The target was a peptidase A4-like protein from Nocardiaceae. Its binding site consisted mostly of loops, with a short helical stretch and parts of strands, and was rich in aromatic and aliphatic side chains.

Target sequence: MSSRALRRAGAATIAAAGMLTGLAVGTGTAAADTVEVPMDRCWGVSPYILDQPYAPARLFSWQTEPGRTQLQMPDVASLWFFTGGYQTDVKLDWHNVDTGERGTLYDTATVSNPGNDVVTFDLNSGPGAVEFTVSAVNSLPLWSIPTTSCGGVVDVA

Starting design, an 86-residue minibinder with four helices: SNEEEFAEEFYEKLKERLEFLKEQGIDPKEVAKIMVAIIKEKVGDKSPELMEAHEELMKTFAEGEVDEKKVRKFMRLALKYVEENQ

Folding the sequences together gives this model.
């Protein structure tokens, strides 16, 4: 099972070096173990209304170097993929409670057919317990619907 | 087949959404009108037969029913549309 993270960065070279979606494919690198980050439940709906809901719900982490980790939300799909699906704009606010450093990360994905796109963040927080809050806005050209916020803590080594 | 599995998933999900609307007291007629408008904006003149199949499906949805035959016809035409308009 291959990871769509190989293609996340939009550059074929970087995407080819990325992680695999569907998770936990070891390649022999010492730093590449993927873990699921516990988080609260977000709530959200599709702008198509008659669709399955989308909101940030699961988060996976793999460290790329000390103090830096990649965060990925699993792919989601829309029943209305044949009309191009819809856009989700995801915001992640973070706070390293051990260093005091804070930041905000953004990513955008198209929610369409399975495997089309994923949300990924490059968290360069320094080592520590990093509290985070995520939320999203799901949109079509004419309207948008915000999700609730949710969060958790990711440990960055 | 993937086509049959997708049609079955779409049918079951649409039934779940209808039951959710009924539980929330939301009028299926209003939702059907919104869905027709969304799909018409997306598909428009590119496939009159897909639009017609969608509208027929939404008519029964508006009456509080999800007709399996209409779902399957709609999905068949939707997949054809994707192939022709990629």
């Amino acid at each position: 099972m291959s990871s769509r993270a190989l293609r996340r960065a939009g550059a074929a070279t970087i995407a080819a070096a990325g992680m695999l979606t569907g998770l936990a494919v070891g390649t022999g690198t010492a730093a590449a173990d993927t873990v699921e980050v516990p988080m609260d439940r977000c709530w959200g709906v599709s702008p198509y209304i008659l669709d399955q809901p989308y909101a940030p719900a699961r988060l996976f982490s793999w460290q790329t170097e000390p103090g830096r980790t990649q965060l990925q939300m699993p792919d989601v799909a829309s029943l209305w993929f044949f009309t191009g699906g819809y856009q989700t704009d995801v915001k992640l606010d973070w706070h390293n409670v051990d260093t005091g450093e804070r930041g905000t990360l953004y990513d955008t994905a198209t929610v369409s057919n399975p495997g089309n796109d994923v949300v990924t963040f490059d968290l360069n927080s320094g080592p520590g317990a990093v509290e985070f809050t995520v939320s999203a806005v799901n949109s079509l050209p004419l309207w948008s619907i915000p999700t609730t916020s949710c969060g958790g803590v990711v440990d960055v080594a | 087949s993937n086509e049959e599995e997708f049609a079955e998933e779409f049918y079951e999900k649409l039934k779940e959404r209808l039951e959710f609307l009924k539980e929330q007291g939301i009028d299926p007629k209003e939702v059907a009108k919104i869905m027709v408008a969304i799909i018409k904006e997306k598909v428009g003149d590119k496939s009159p037969e897909l639009m017609e199949a969608h509208e027929e499906l939404m008519k029964t949805f508006a009456e509080g029913e999800v007709d399996e035959k209409k779902v399957r016809k709609f999905m068949r035409l939707a997949l054809k549309y994707v192939e022709e308009n990629q």

All structures were predicted, and each effect below reflects a computed assessment of the interface rather than a measurement.

In the starting model, binder residues L14, R17, V31, M35, M58 and F61 surrounded target L50. Binder F10, M35, I39, H54 and F74 lay against target W80, and the fourth helix covered target F81 and F82. Residues below belong to the binder unless marked as the target's. Each variant was built on and compared with the running best, initially the starting design, and only variants that scored above it were carried forward.

With L21->A, I34->V and I38->L, predicted binding was much weaker. I38 had rested against target Y48 and W143, L21 had grazed target L50, and I34 had made no stable contact. The variant could not be placed reliably on the target, and the loss could not be traced to one substitution.

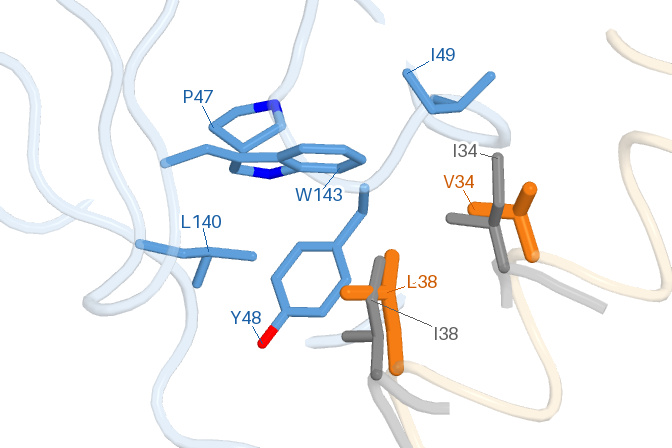
I38->L and I34->V near target Y48, I49 and W143, with old side chains in gray, new ones in orange and target residues in blue. Throughout, dashed lines are the polar contacts of just the one model drawn; the text follows the consensus of the predictions, so the two can differ.

The pair L14->Y and F74->W scored far below the starting design. L14 had contacted target L50, and F74 target W80 and F82. Both replacements were bulkier and may have crowded the interface, although no dependable complex emerged to show this.

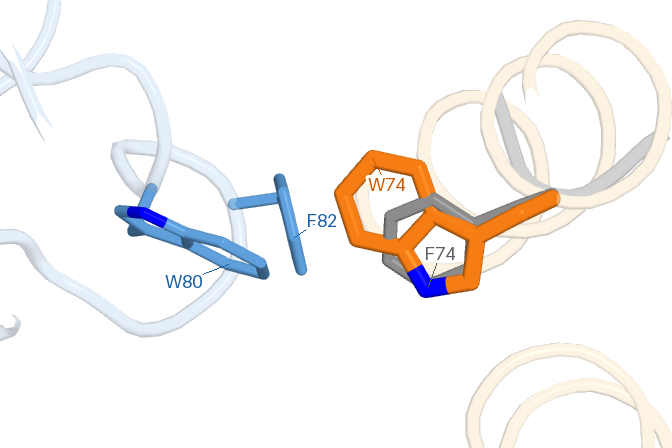
F74->W beside target W80 and F82, with the variant superimposed on the earlier pose.

Combining F10->R, E41->M and A78->L was predicted to impair binding severely. F10 had lain against target L79 and W80, E41 against target L142, and A78 against target F82. The new binding mode was uncertain, but a charge in place of the F10 ring would plausibly suit its nonpolar neighbors poorly.

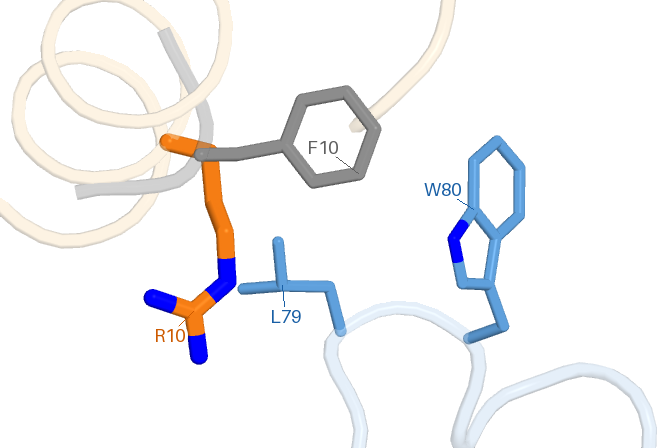
F10->R beside target L79 and W80, with the variant overlaid on the earlier pose.

For K13->L, R17->Y and A78->L, the predicted effect was strongly negative. The original residues had touched target L79, L50 and F82, respectively, and the variant had no well-defined placement. A78->L was shared with the preceding variant, hinting at limited room beside target F82.

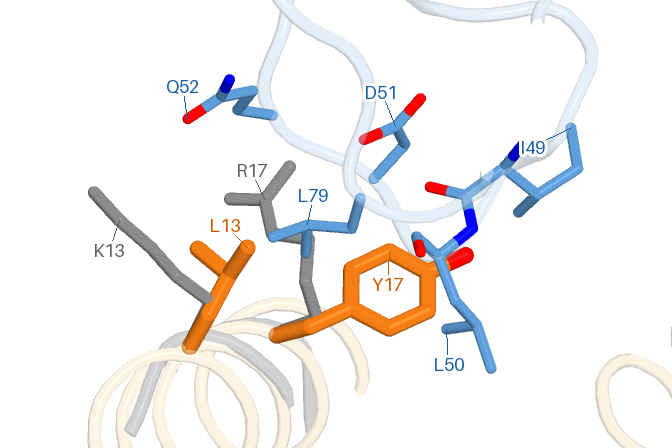
R17->Y and K13->L near target L50, D51, Q52 and L79, with the variant overlaid on the earlier pose.

F10->D, R17->L and Y81->H together were expected to reduce affinity greatly. F10 had covered target L79 and W80, R17 had met target L50, and Y81 had only brushed target F82. No new contacts could be assigned, though burying aspartate in place of F10 would probably be costly.

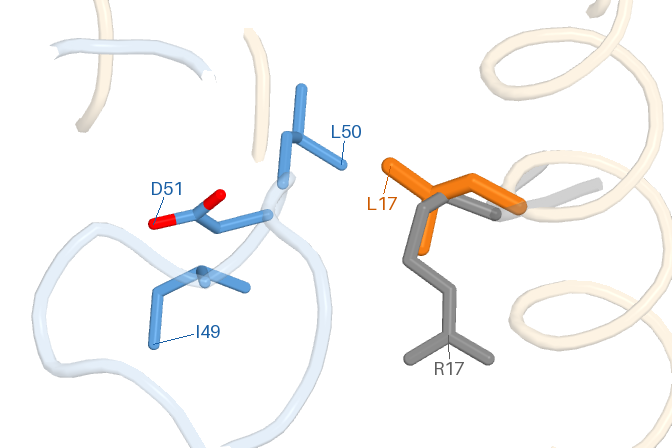
R17->L near target I49, L50 and D51, with the variant superimposed on the earlier pose.

With L21->Y and F74->L, predicted binding was stronger, and this variant became the running best. Where leucine had scarcely reached target L50 from the first helix, Y21 packed against it and hydrogen-bonded to the backbone of target I49. Tyrosine may suit such a loop by offering a ring to nonpolar side chains and a hydroxyl to the backbone. L74 gave up the contacts with target W80 and F82, while binder L50 and M75 engaged target F82 and binder R17 reached target D51. Neither substitution was tested alone.

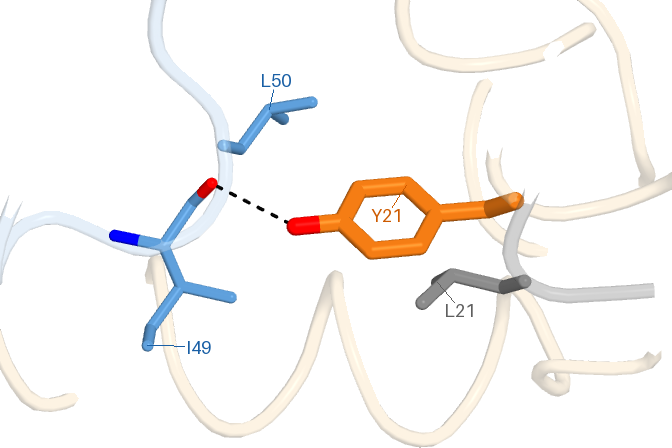
L21->Y beside target I49 and L50.

The variant carrying R17->Y, V31->A and Q86->M scored far below the running best. Y17 hydrogen-bonded to the backbone of target D51 and Q52 and reached target P53 and L79. However, positions 17 and 31 both lost target L50, and M75 lost target F82, while position 86 stayed off the interface. The added contacts apparently could not make up for the lost nonpolar packing.

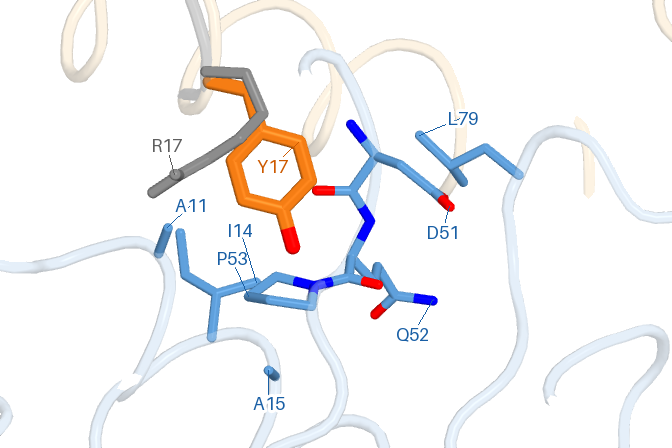
R17->Y near target D51, Q52, P53 and L79, with the old binder overlaid on the new pose.

E9->Y with I38->L left predicted binding essentially unchanged and was not carried forward. Unlike E9, Y9 engaged the site, touching target L79 and hydrogen-bonding to target Q52, but K13 lost its own bond to that glutamine. L38 kept target Y48 and exchanged target W143 for target L140. These trades may have roughly cancelled.

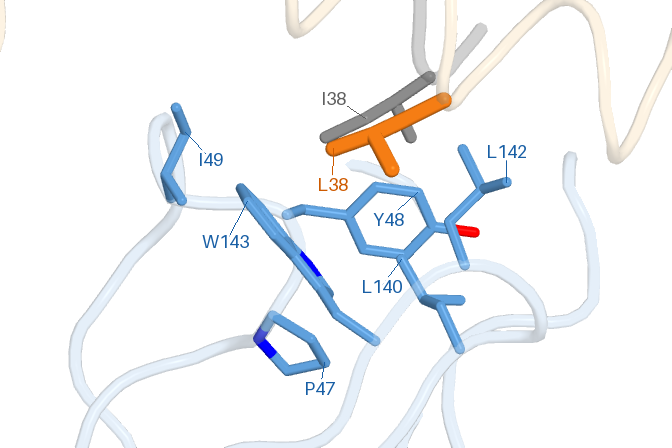
I38->L among target Y48, L140, L142 and W143.

After F6->L, M75->Y and A78->E, predicted binding was far weaker. F6 had grazed target F81, while M75 and A78 had rested against target F82. No reliable arrangement of the complex was found, but a bulky tyrosine and a charged glutamate may have disrupted the nonpolar surface around that ring.

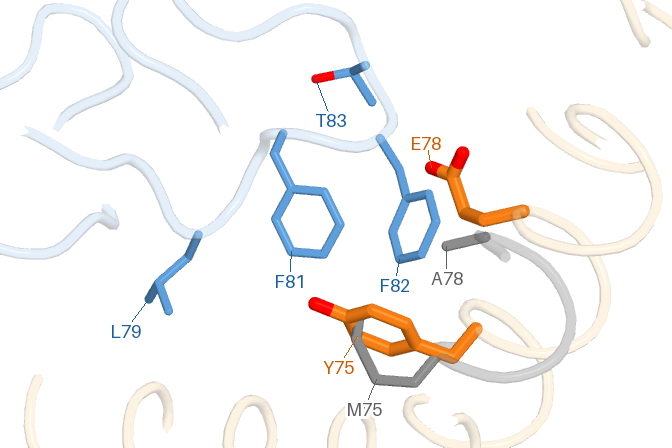
A78->E and M75->Y near target L79, F81, F82 and T83.

Pairing I38->L with R76->K was predicted to impair binding. L38 retained target Y48 but lost target W143, this time without gaining target L140. Position 76 made no stable contact in either form, so reduced packing at position 38 was a plausible cause, despite new contacts from I34 and M75.

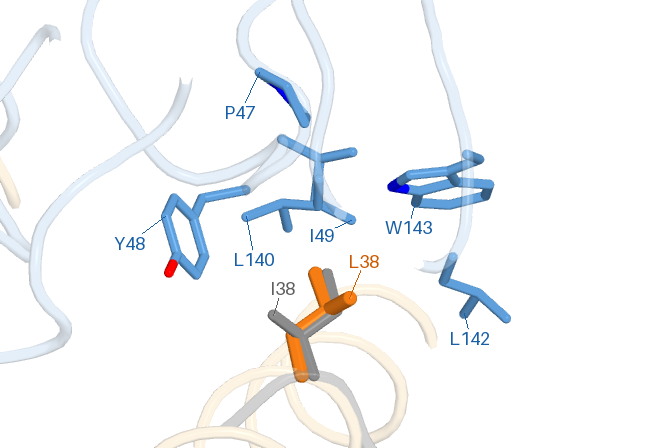
I38->L near target Y48, I49, L140 and W143.

The predicted effect of K13->I with Y21->E was negative. I13 still lay against target Q52 and L79 but could not supply lysine's hydrogen bond. E21 only skimmed target I49 and L50, without tyrosine's backbone bond, and R17 lost target D51. Either substitution could have contributed.

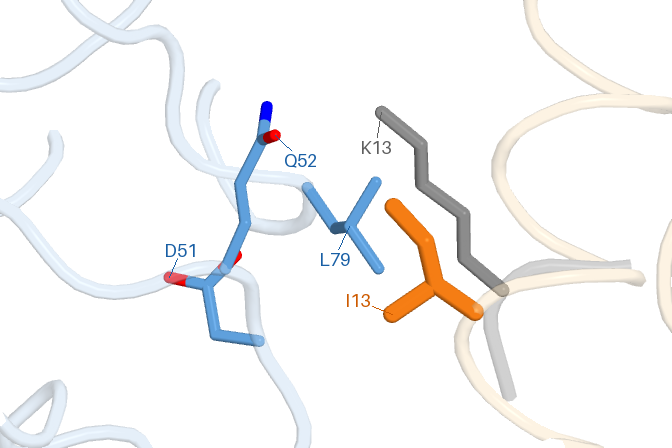
K13->I beside target D51, Q52 and L79.

E5->N, L14->F and I34->V were expected to reduce affinity sharply. F14 kept target L50 and extended to target L79 and W80, but F10 lost that tryptophan, suggesting that the two phenylalanines competed for space. V34 no longer reached target W143, which I34 touched in the running best, and M75 lost target F82. Position 5 remained outside the interface.

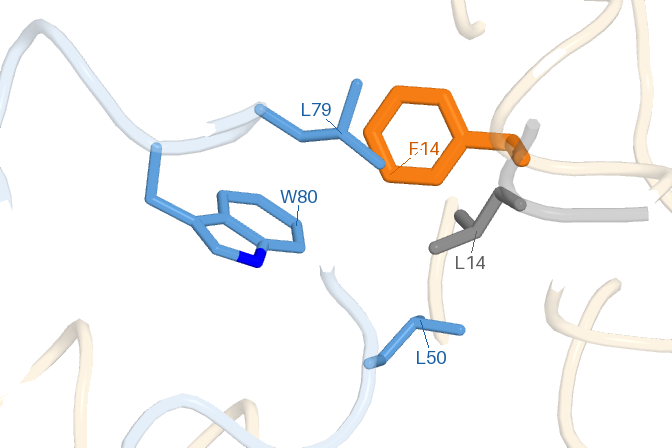
L14->F beside target L50, L79 and W80.

The combination of E5->I, R17->K and V31->A scored far below the running best. K17 retained target L50 and hydrogen-bonded to the backbone of target D51, while I5 made no lasting contact. The shorter A31 scarcely reached target L50, and K13 lost its bond to target Q52. Looser packing around the leucine may have outweighed new contacts along the second helix.

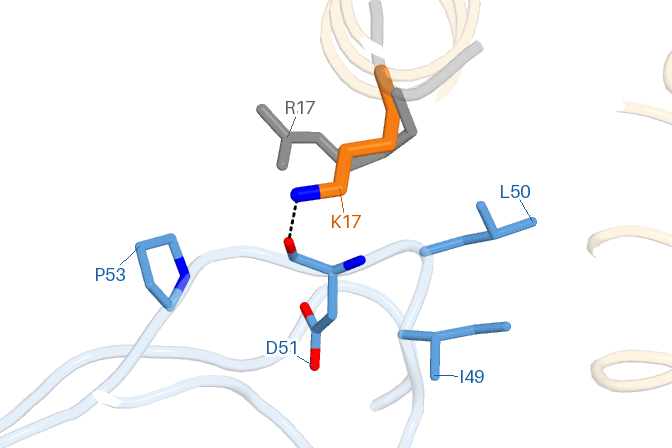
R17->K near target I49, L50, D51 and P53.

With E5->P and Y21->R, predicted binding was much weaker. R21 preserved the backbone bond to target I49 but lost the packing against target L50, suggesting that the bond alone was insufficient. Position 5 still had no stable target contact, though proline might have disturbed the first helix.

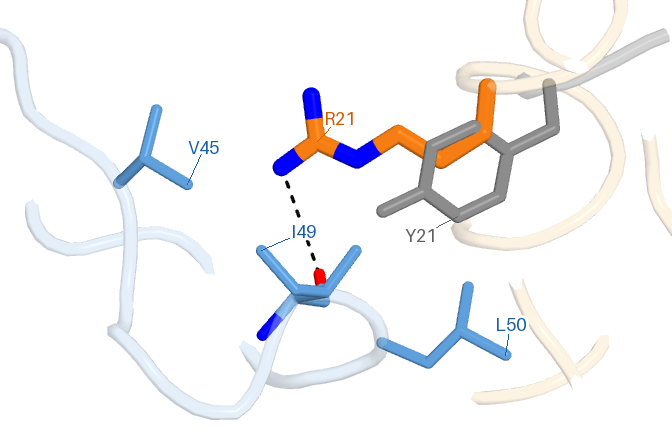
Y21->R near target V45, I49 and L50.

F6->Y, Y21->R and M58->F together scored below the running best. Here R21 kept both the backbone bond and the contact with target L50, and Y6 settled against target F81. F58, however, met target W80 instead of target L50, while H54 lost target W80, I38 lost target W143 and binder L50 lost target F82. The larger ring in the third helix may have displaced its neighbors.

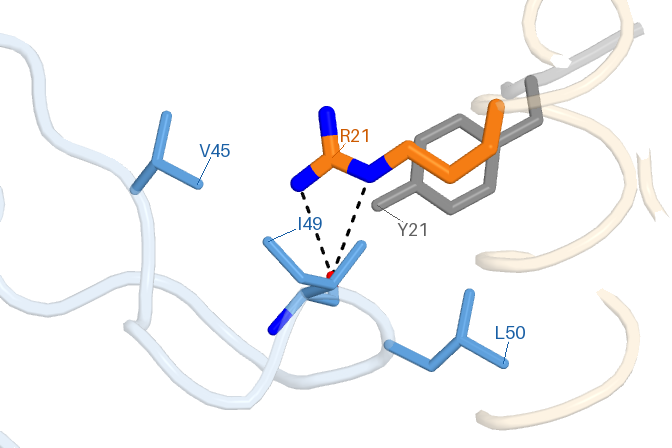
Y21->R beside target V45, I49 and L50.

For F6->P, Y21->L and E63->K, the predicted effect was negative. Restoring leucine at position 21 removed the bond to target I49 and left only a glancing contact with target L50. Neither P6 nor K63 steadily engaged the target. The lost tyrosine contacts offered one explanation, and a proline within the helix another.

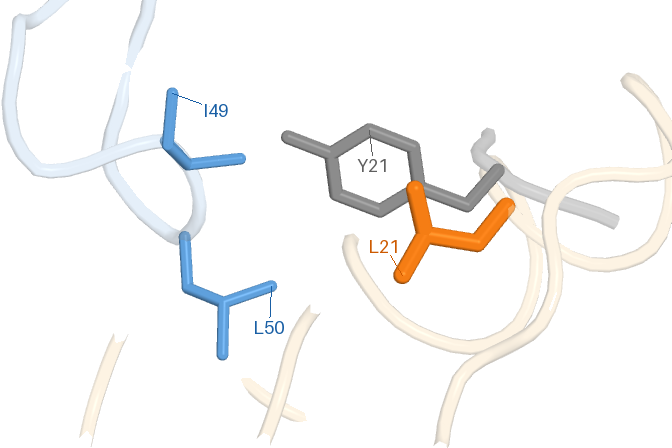
Y21->L beside target I49 and L50.

F6->K, I39->V and F61->V were predicted to improve binding, and all three entered the running best. Where phenylalanine had only brushed target F81, K6 lay against it and hydrogen-bonded to target N113. Lysine's aliphatic stem and polar tip may fit this mixed edge of the site. V39 kept target W80 and exchanged target Y48 for target T83, while V61 retained target L50. L74 also reached target F82, and V82 reached target F81. The smaller side chains may have allowed a closer fit, but individual contributions were not separated.

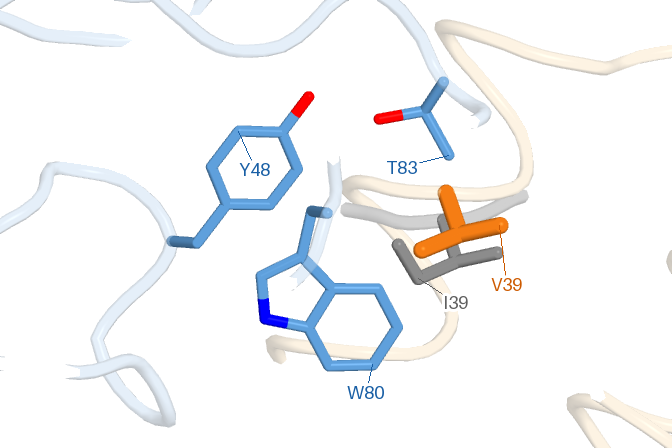
I39->V among target Y48, W80 and T83.

Introducing L14->V and Y21->R made predicted binding far weaker. V14 still touched target L50, whereas R21 lost both that residue and the backbone bond, keeping only its packing against target I49. K6 also lost target F81 and N113, and V39 lost target T83, which suggested a broader shift of the binder.

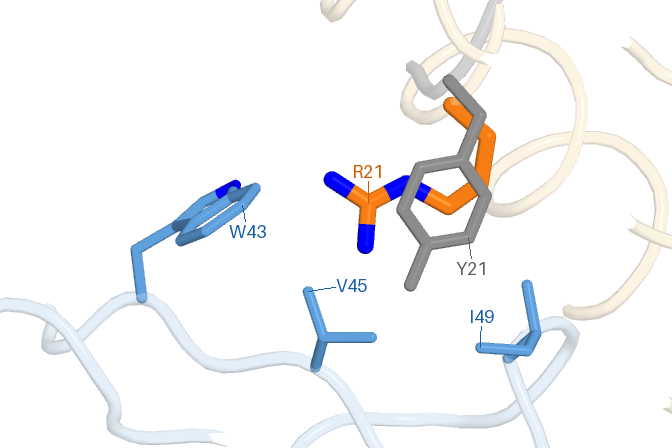
Y21->R near target W43, V45 and I49, with the old binder overlaid on the new pose.

The best design overall carried F6->K, L21->Y, I39->V, F61->V and F74->L. It scored far above the starting design, and its interface was predicted with confidence.

Final sequence: SNEEEKAEEFYEKLKERLEFYKEQGIDPKEVAKIMVAIVKEKVGDKSPELMEAHEELMKTVAEGEVDEKKVRKLMRLALKYVEENQ

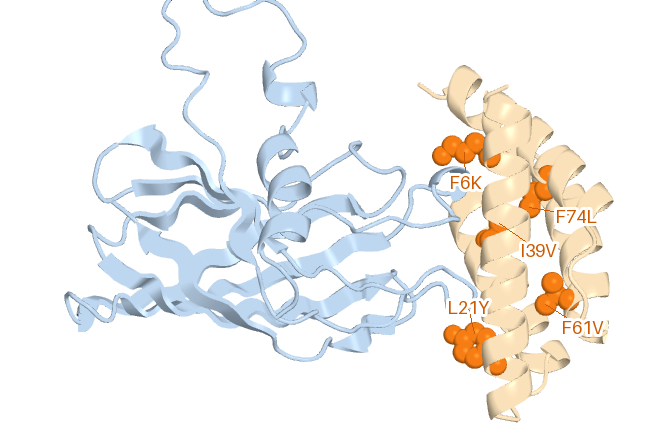
The whole final complex, with the target in pale blue, the binder in pale orange and side chains that differ from the start as orange spheres.

The predictions favored a largely nonpolar binding face with hydrogen bonds at its edges. Target L50 was enclosed by aliphatic side chains at binder positions 14, 18, 31, 35 and 61, together with R17 and Y21. F10, M35, V39 and H54 covered target W80, while I34 and I38 between them met target Y48, L140 and W143. Target F81 and F82 were served by nonpolar residues at positions 50, 74, 75, 78, 79 and 82, with a small one at 78. Around this core, the favored hydrogen-bonding residues were Y21 and R17 for the backbone of target I49 and D51, K13 for target Q52, and K6 for target N113.

Because substitutions were always combined, the cautions remain inferences. The predictions disfavored charge at position 10, bulk or charge at 78, aromatic rings at 14, alanine at 31, and every tested replacement of Y21. They also argued against adding peripheral contacts at the expense of packing around target L50, W80 and F82.